A nanobody against a bacterial PIN domain-containing protein

The surface our nanobody covers, on a bacterial PIN domain-containing protein, is made mostly of helices and their adjoining loops. It mixes nonpolar leucines and prolines with charged side chains and exposed backbone.

Here is the target sequence: MGRRYLLDTHVLIWALTEPERLSPRVRALLEDPDTPLLVSSASAWEMATKHRLGKLSGAEAVLEGLEGHLSRLGAEELPIRLAHALLAGRLPGEQRDPFDRILAAQSLVEGLVLLTTDRAFPSFGVETLW

And here is the starting nanobody: EVQLLESGGGLVQPGGSLRLSCAASGFTRNLGVMSWVRQAPGKGPEWVSGIQSLIGEIYYADSVKGRFTISRDNSKNTLYLQMNSLRAEDTAVYYCARVYLIDDGFLIDYRGQGTLVTVSS

Structure prediction before any mutation:
């Protein structure tokens, strides 16, 4: 099949801390060792930002040692590249969350399926799964 | 194949101590809470303590806080429960389990065969 999956930031947080909040489909997909999983550096930026602003209480355990957590999850980091950043700025529509725009752009440029519940992503033309 | 194998149960006097072990194997991407769940005769299962598999956060039920200590040995894939200051109400079959914690309880998707702990004079 060869599809690769990008986790949105909340799905990443749930996978690490509250996996019961994942759909059964997404939880099974994440636990399958053959599933290629990606996590954007934008999600690390989003989590660190929201934690600093007091909008993500209890995130310190996630942020401390995040690279190790991703390794145990079997997820590969997806860095933000120039093409991702340019497309994120150019996407049409009124969505203004820069983190969501980066995730959408990365999904489109890299041909990824985004694991998310957020209905804003299909409006960018992003393939999503929940 | 996931396997969970408990050991260390037995008969102990009130106030005594016991250490349970669980050998775990077969998990490749483990998102759940590796836990001890106990079931007393005629009662439903009670979640006792757990460790989040990925981030290592440790949790205890209120009924055991301060008396029980959960730990794990990363090199042996083994989960432990050190039980101190045991009481008659701690008598139960203790299961090693993978659990997802939810608002009104917990969901078990893998469980061992259990080890009996009896606290009696």
């Amino acid at each position: 099949m060869g599809r690769r999956y990008l986790l949105d930031t909340h799905v990443l947080i749930w996978a690490l801390t509250e996996p019961e909040r994942l759909s059964p489909r997404v939880r099974a997909l994440l636990e399958d060792p053959d599933t290629p999983l990606l996590v954007s550096s934008a999600s690390a930026w989003e989590m660190a930002t929201k934690h600093r602003l007091g909008k993500l209480s209890g995130a310190e355990a996630v942020l401390e040692g995040l690279e190790g957590h991703l390794s145990r999850l079997g997820a590969e980091e997806l860095p933000i590249r120039l093409a991702h950043a340019l497309l994120a700025g150019r996407l049409p529509g009124e969505q203004r969350d820069p983190f969501d725009r980066i995730l959408a752009a990365q999904s489109l440029v890299e041909g990824l399926v985004l694991l998310t519940t957020d209905r804003a992503f299909p409006s960018f033309g992003v393939e999503t799964l929940w | 194949e996931v396997q969970l194998l408990e050991s260390g149960g037995g008969l102990v006097q009130p106030g005594g101590s016991l250490r349970l072990s669980c050998a775990a194997s077969g998990f490749t991407r483990n998102l759940g809470v590796m836990s001890w769940v106990r079931q007393a005769p005629g009662k439903g299962p009670e979640w006792v303590s757990g460790i989040q598999s990925l981030i290592g956060e440790i949790y205890y039920a209120d009924s055991v806080k301060g008396r029980f200590t959960i730990s794990r040995d990363n090199s042996k894939n083994t989960l432990y429960l050190q039980m101190n200051s045991l009481r008659a109400e701690d008598t139960a079959v203790y299961y090693c389990a993978r659990v997802y914690l939810i608002d009104d309880g917990f969901l078990i998707d893998y469980r061992g065969q259990g080890t009996l702990v009896t606290v009696s004079s």

Numbering runs sequentially along each chain, not by an antibody scheme. At the start, CDR1 lies against the target around L30 to P33, CDR2 meets target L16, H69, R72 and L73, and CDR3 reaches target P19, E20, R27 and E31. All structures and outcomes here come from a model's predictions, not from measurements. Each design makes substitutions in the current lead, the best nanobody so far.

We begin with R98Y and Y100W in CDR3. R98 forms a salt bridge with target E31, while Y100 hydrogen-bonds to that glutamate and rests on target P19 and R27. Predicted binding is far weaker, and the model cannot place the nanobody reliably. Losing both polar links to E31 may be the cause.

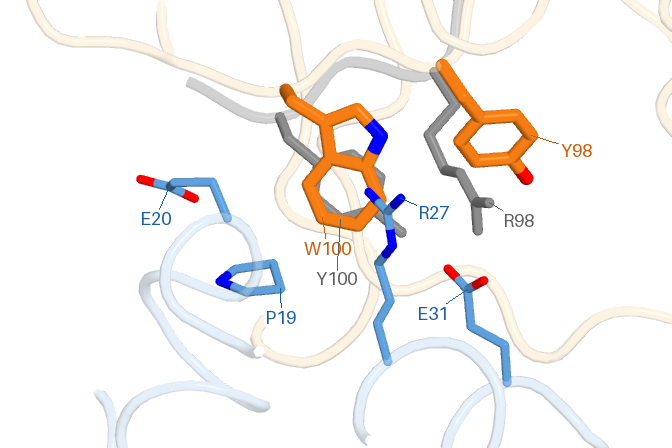
R98Y and Y100W are shown near target P19, E20, R27 and E31, with old side chains gray, new ones orange and target residues blue. These views use one predicted model apiece and draw its polar contacts as dashes; the text follows the consensus of the predictions, so the two can differ.

Next come Q52R in CDR2 and L101Y in CDR3. Q52 only grazes target L16, T17 and P19, and L101 grazes target E20. This design far outperforms the start in silico and becomes the current lead. R52 lies against P19 and forms a salt bridge with E20, which Y101 also touches and holds by a backbone hydrogen bond. Engaging this glutamate probably explains the gain, though we cannot divide the credit.

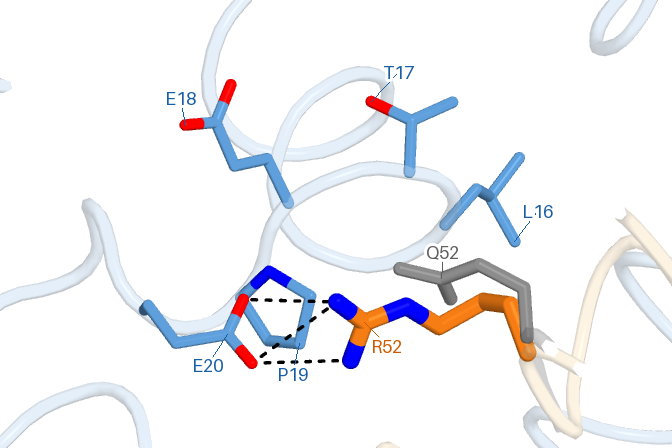
Q52R is shown beside target L16 through E20.

Now take L31N and L54Q. In CDR1, L31 sits on target P19 and L30; in CDR2, L54 sits on target L16, R72 and L73. The pair underperforms badly in silico, with no dependable pose. Polar amides are likely poor replacements for leucines on these largely nonpolar patches.

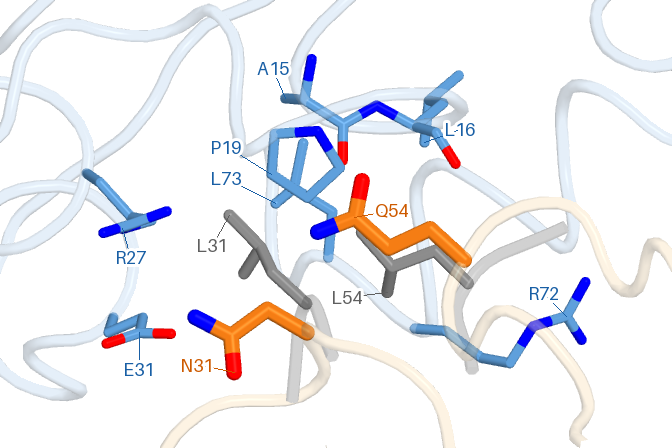
L31N and L54Q are overlaid on the earlier pose, near target L16, P19, R72 and L73.

Consider I55M with Y100N. I55 touches target L16, T17 and H69, and Y100 now lies against target E20 and R27 while bonding to E31. Predicted binding falls sharply, and the placement is uncertain. Asparagine may be too small to replace the ring, and methionine may fit less snugly than isoleucine.

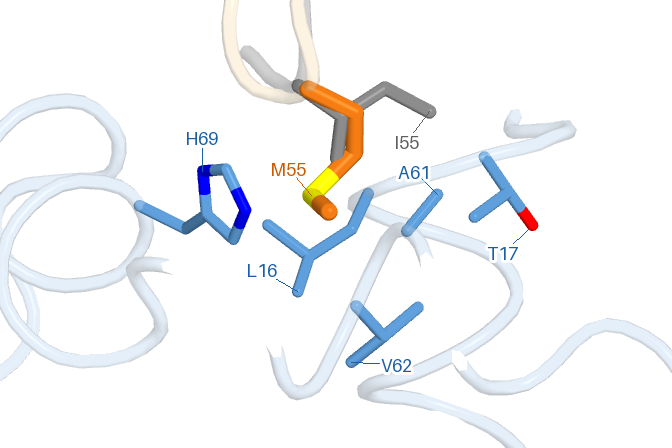
I55M is overlaid on the earlier pose, near target L16, T17 and H69.

R29Q and R98H replace two arginines. R29 touches target E31, P33 and L37 and hydrogen-bonds to the backbone of D32, T35, L73 and G74; R98 pairs with target E31. Predicted binding is weaker. Q29 still touches E31 and P33 but makes none of those hydrogen bonds, and H98 has no lasting contact. Arginine's reach and charge seem useful at one or both sites.

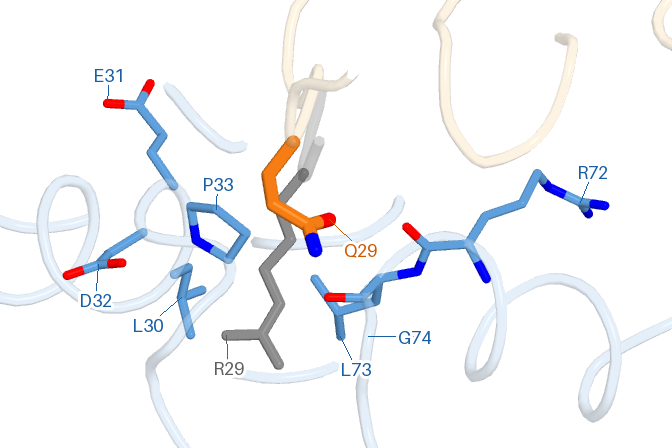
R29Q is shown with target L30 through P33, L73 and G74.

We turn to G56L and Y101L. G56 has no steady partner, and Y101 engages target E20. Predicted binding is essentially unchanged, so the current lead stays. L56 reaches target R72, while L101 loses the packing on E20 but keeps the backbone bond. Either the ring matters little or the two changes offset each other.

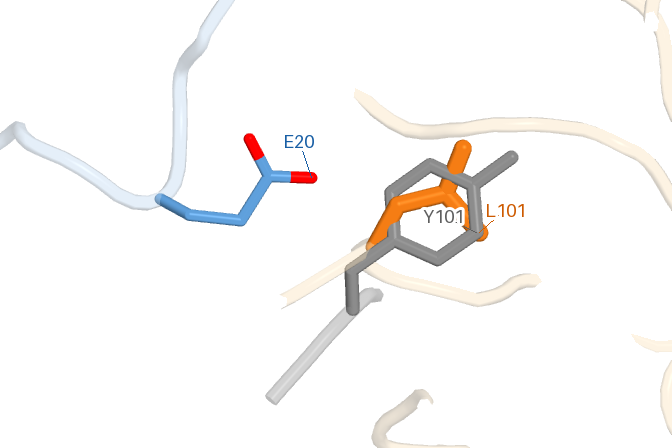
Y101L is shown beside target E20.

R98Y and Y100I change the two CDR3 side chains that bond to target E31. In silico, the design underperforms by a wide margin. I100 still meets target E20 and R27, but Y98 finds no stable partner, and binder Y101 lets go of E20. A new salt bridge from binder D109 to R27 apparently cannot make up for the loosened hold on both glutamates.

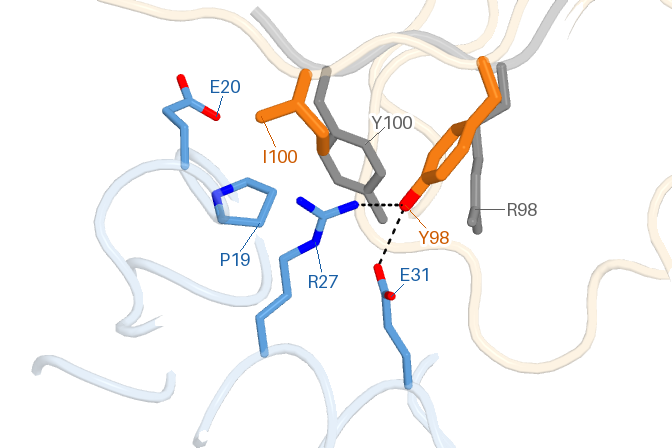
R98Y and Y100I are shown with target P19, E20, R27 and E31.

In CDR2, R52W and I55H replace the arginine paired with target E20 and the isoleucine on target L16, T17 and H69. Predicted binding is much weaker, and no clear pose emerges. The lost charge pair could be responsible, as could a polar ring beside L16.

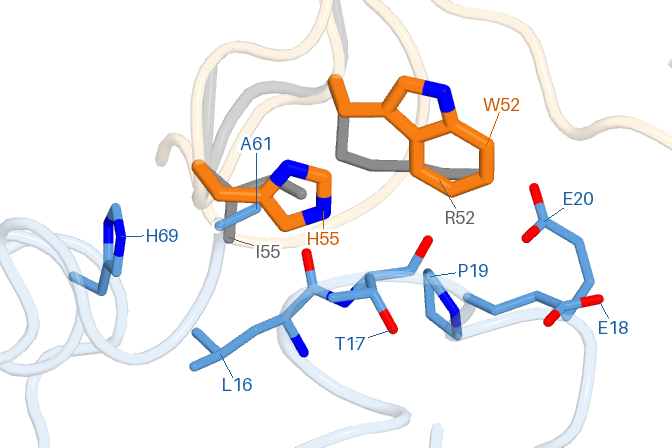
R52W and I55H are overlaid on the earlier pose, near target L16, P19, E20 and H69.

The next design combines R52S with Y100W, where R52 pairs with target E20 and Y100 bonds to target E31. It underperforms heavily in silico, leaving the new contacts uncertain. Serine is short and uncharged, so the missing salt bridge is a plausible cause.

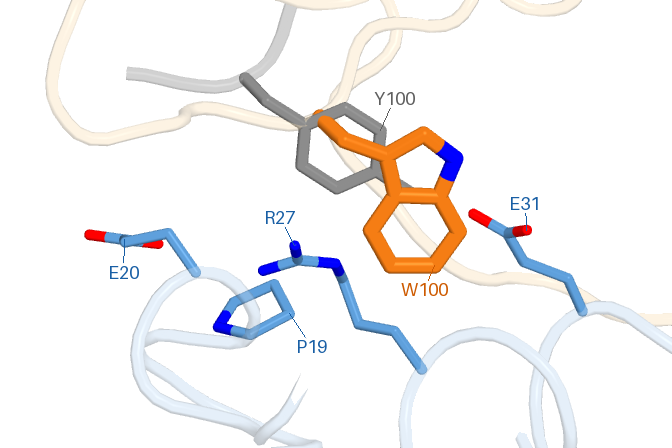
Y100W is shown with target P19, E20, R27 and E31.

Now Y100W comes with Y101F. Both tyrosines touch target E20, and Y100 also meets target R27 and E31. Predicted binding is stronger, and this becomes the current lead. W100 gives up the hydrogen bond to E31 but spreads across target P19, E20, R27 and E31. F101 keeps the backbone bond, and binder I55 shifts from target T17 to A61 and V62. The broader ring may help, although it is not tested alone. Both earlier designs with W100 also removed R98 or R52, which suggests those removals drove their losses.

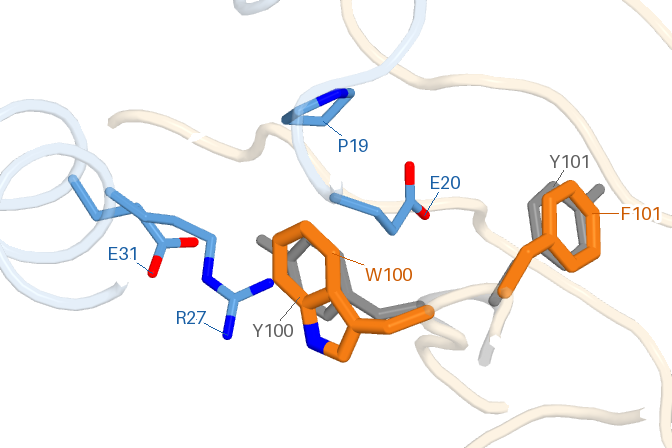
Y100W and Y101F are shown with target P19, E20, R27 and E31.

From here we try S53G and F101P. S53 only brushes target R72, and F101 makes the backbone bond to target E20. Predicted binding drops steeply. G53 has no steady contact, and P101 touches E20 without that bond. Proline lacks a backbone NH, a likely explanation, though glycine may also loosen CDR2.

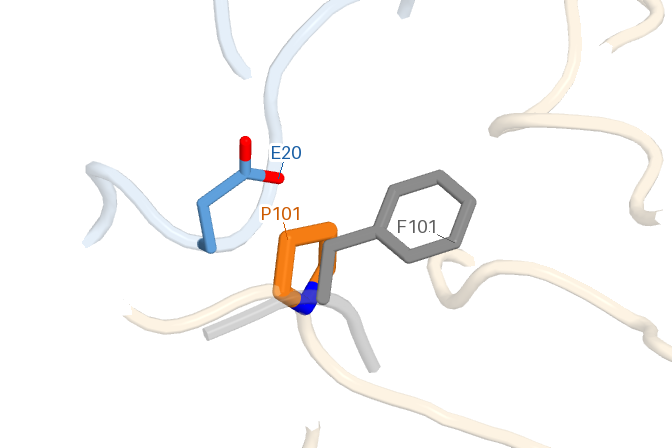
F101P is shown beside target E20.

In CDR1, R29M and L31N replace the arginine that bonds to the target's backbone and the leucine on target P19 and L30. This design greatly underperforms in silico and has no trustworthy pose. Methionine's side chain cannot donate those hydrogen bonds, and asparagine probably suits the nonpolar patch poorly.

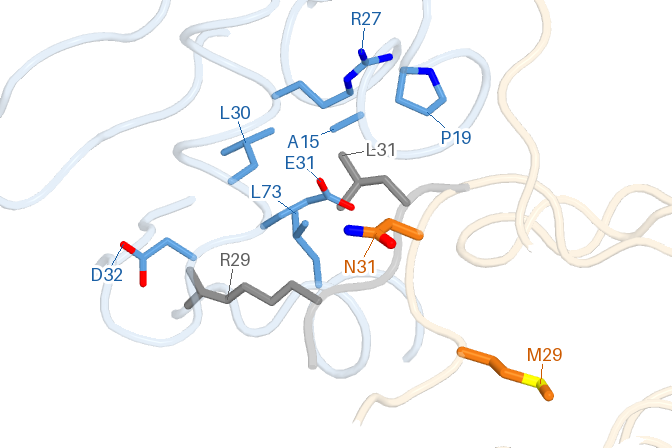
R29M and L31N are overlaid on the earlier pose, near target P19, L30, D32 and L73.

Then come R52Q and W100A, at two residues that both touch target P19 and E20. Predicted binding is far weaker. Q52 bonds to the backbone of target L16 and touches T17, while A100 hardly reaches E20, and binder F101 loses its bond there. The new contacts seem a poor trade for the grip around E20.

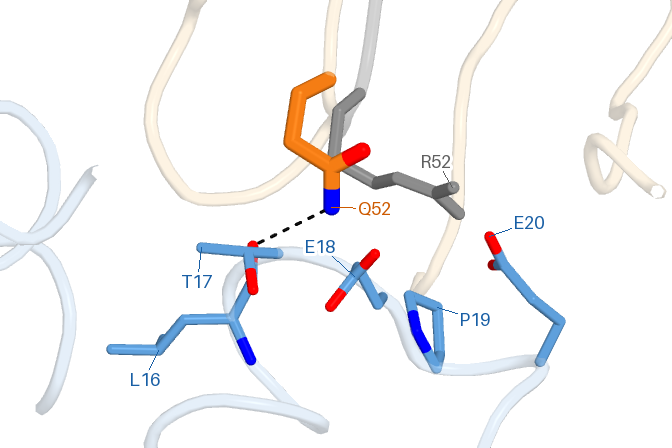
R52Q is shown beside target L16 through E20.

With L31Q and R52W, we change the leucine on target P19 and L30 and the arginine paired with target E20. The result is much weaker predicted binding, with no settled placement. Lost nonpolar packing and the lost salt bridge may both contribute.

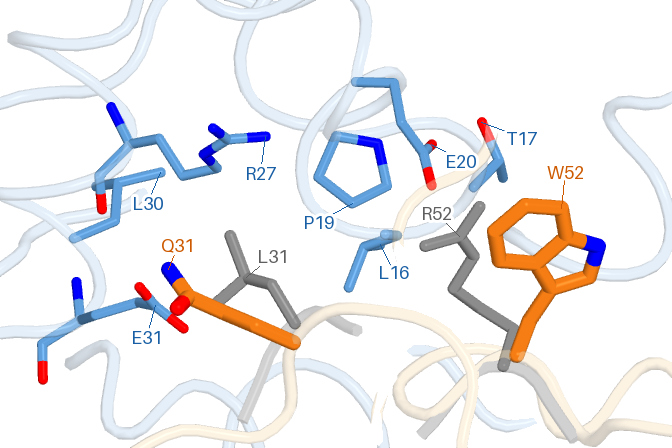
L31Q and R52W are overlaid on the earlier pose, near target P19, E20 and L30.

V33Y and F101V both sit near target E20, which V33 skims and F101 holds through a backbone bond. The design underperforms severely in silico. Y33 still skims E20 and V101 keeps the bond, so the local contacts do not explain it. Elsewhere, binder I55 slips from target A61 and V62 back to T17.

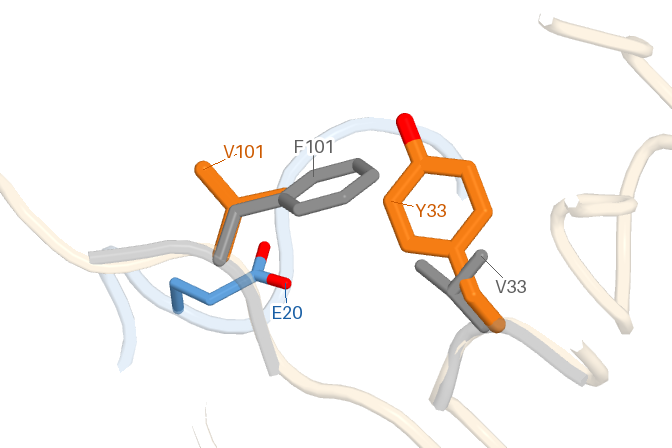
V33Y and F101V are shown beside target E20.

Next are R29H and L31N. R29 bonds to the backbone of target D32, T35, L73 and G74, and L31 covers target P19 and L30. Predicted binding weakens greatly, and the pose is unresolved. Histidine probably lacks arginine's reach, while asparagine gives up leucine's nonpolar surface.

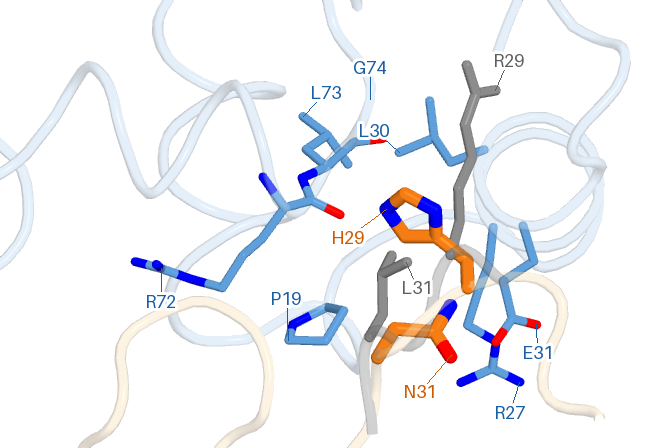
R29H and L31N are overlaid on the earlier pose, near target P19, L30, L73 and G74.

Take I55T with V99N. I55 nestles among target L16, A61, V62 and H69, whereas V99 scarcely meets target E20. In silico, this falls far behind the current lead, with no reliable pose. Threonine may be too small and polar for that patch, though N99 could also disturb CDR3.

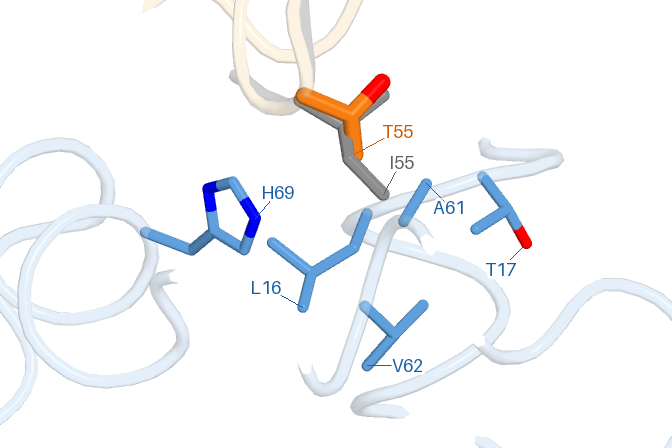
I55T is shown with target L16, A61, V62 and H69.

L31T and I55L alter the residues resting on target P19 and L30 and on target L16, A61, V62 and H69, respectively. Predicted binding is far weaker, and the model finds no convincing arrangement. Polarity at position 31 may be enough to explain it, so we cannot say whether leucine is tolerated at 55.

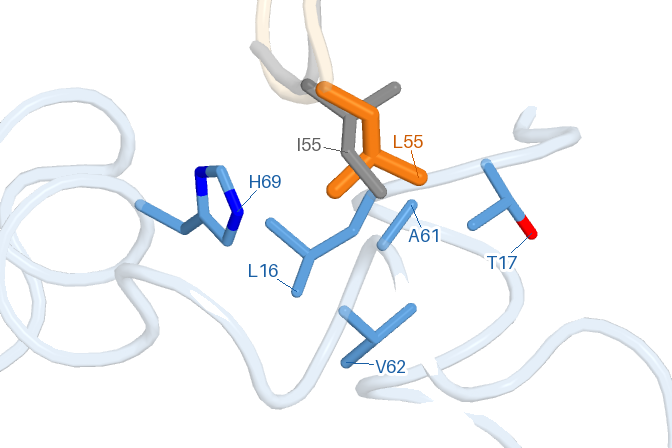
I55L is overlaid on the earlier pose, near target L16, A61, V62 and H69.

The best design overall carries Q52R, Y100W and L101F, and it far outperforms the start in silico, with a confidently predicted interface. Its sequence is: EVQLLESGGGLVQPGGSLRLSCAASGFTRNLGVMSWVRQAPGKGPEWVSGIRSLIGEIYYADSVKGRFTISRDNSKNTLYLQMNSLRAEDTAVYYCARVWFIDDGFLIDYRGQGTLVTVSS

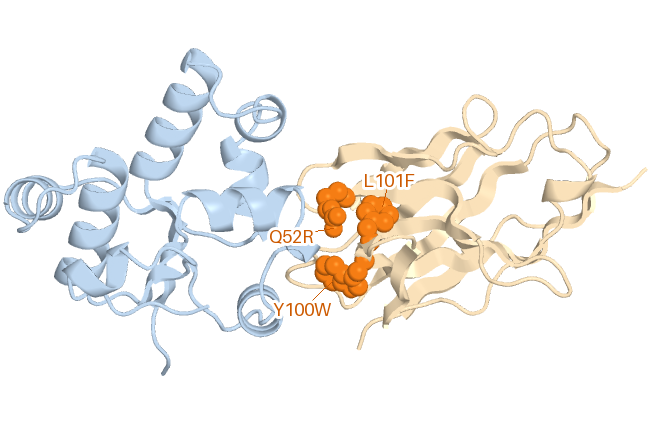
The final complex is shown with the target pale blue, the nanobody pale orange and side chains that differ from the start as orange spheres.

So what does this target want? The predictions favor arginines at binder positions 52 and 98, paired with target E20 and E31, and another at 29 to hydrogen-bond to the target's backbone. They favor nonpolar side chains on the nonpolar patches: binder L31 on target P19 and L30, and binder L54 and I55 around target L16. Position 100 does best with a broad aromatic ring, and position 101 with a residue that keeps the backbone bond to E20, although that bond alone is not enough.

The predictions argue against removing those arginines, making the nonpolar positions polar, shrinking position 100 or putting proline at 101. Because the substitutions come in pairs, each preference for a single position remains an inference.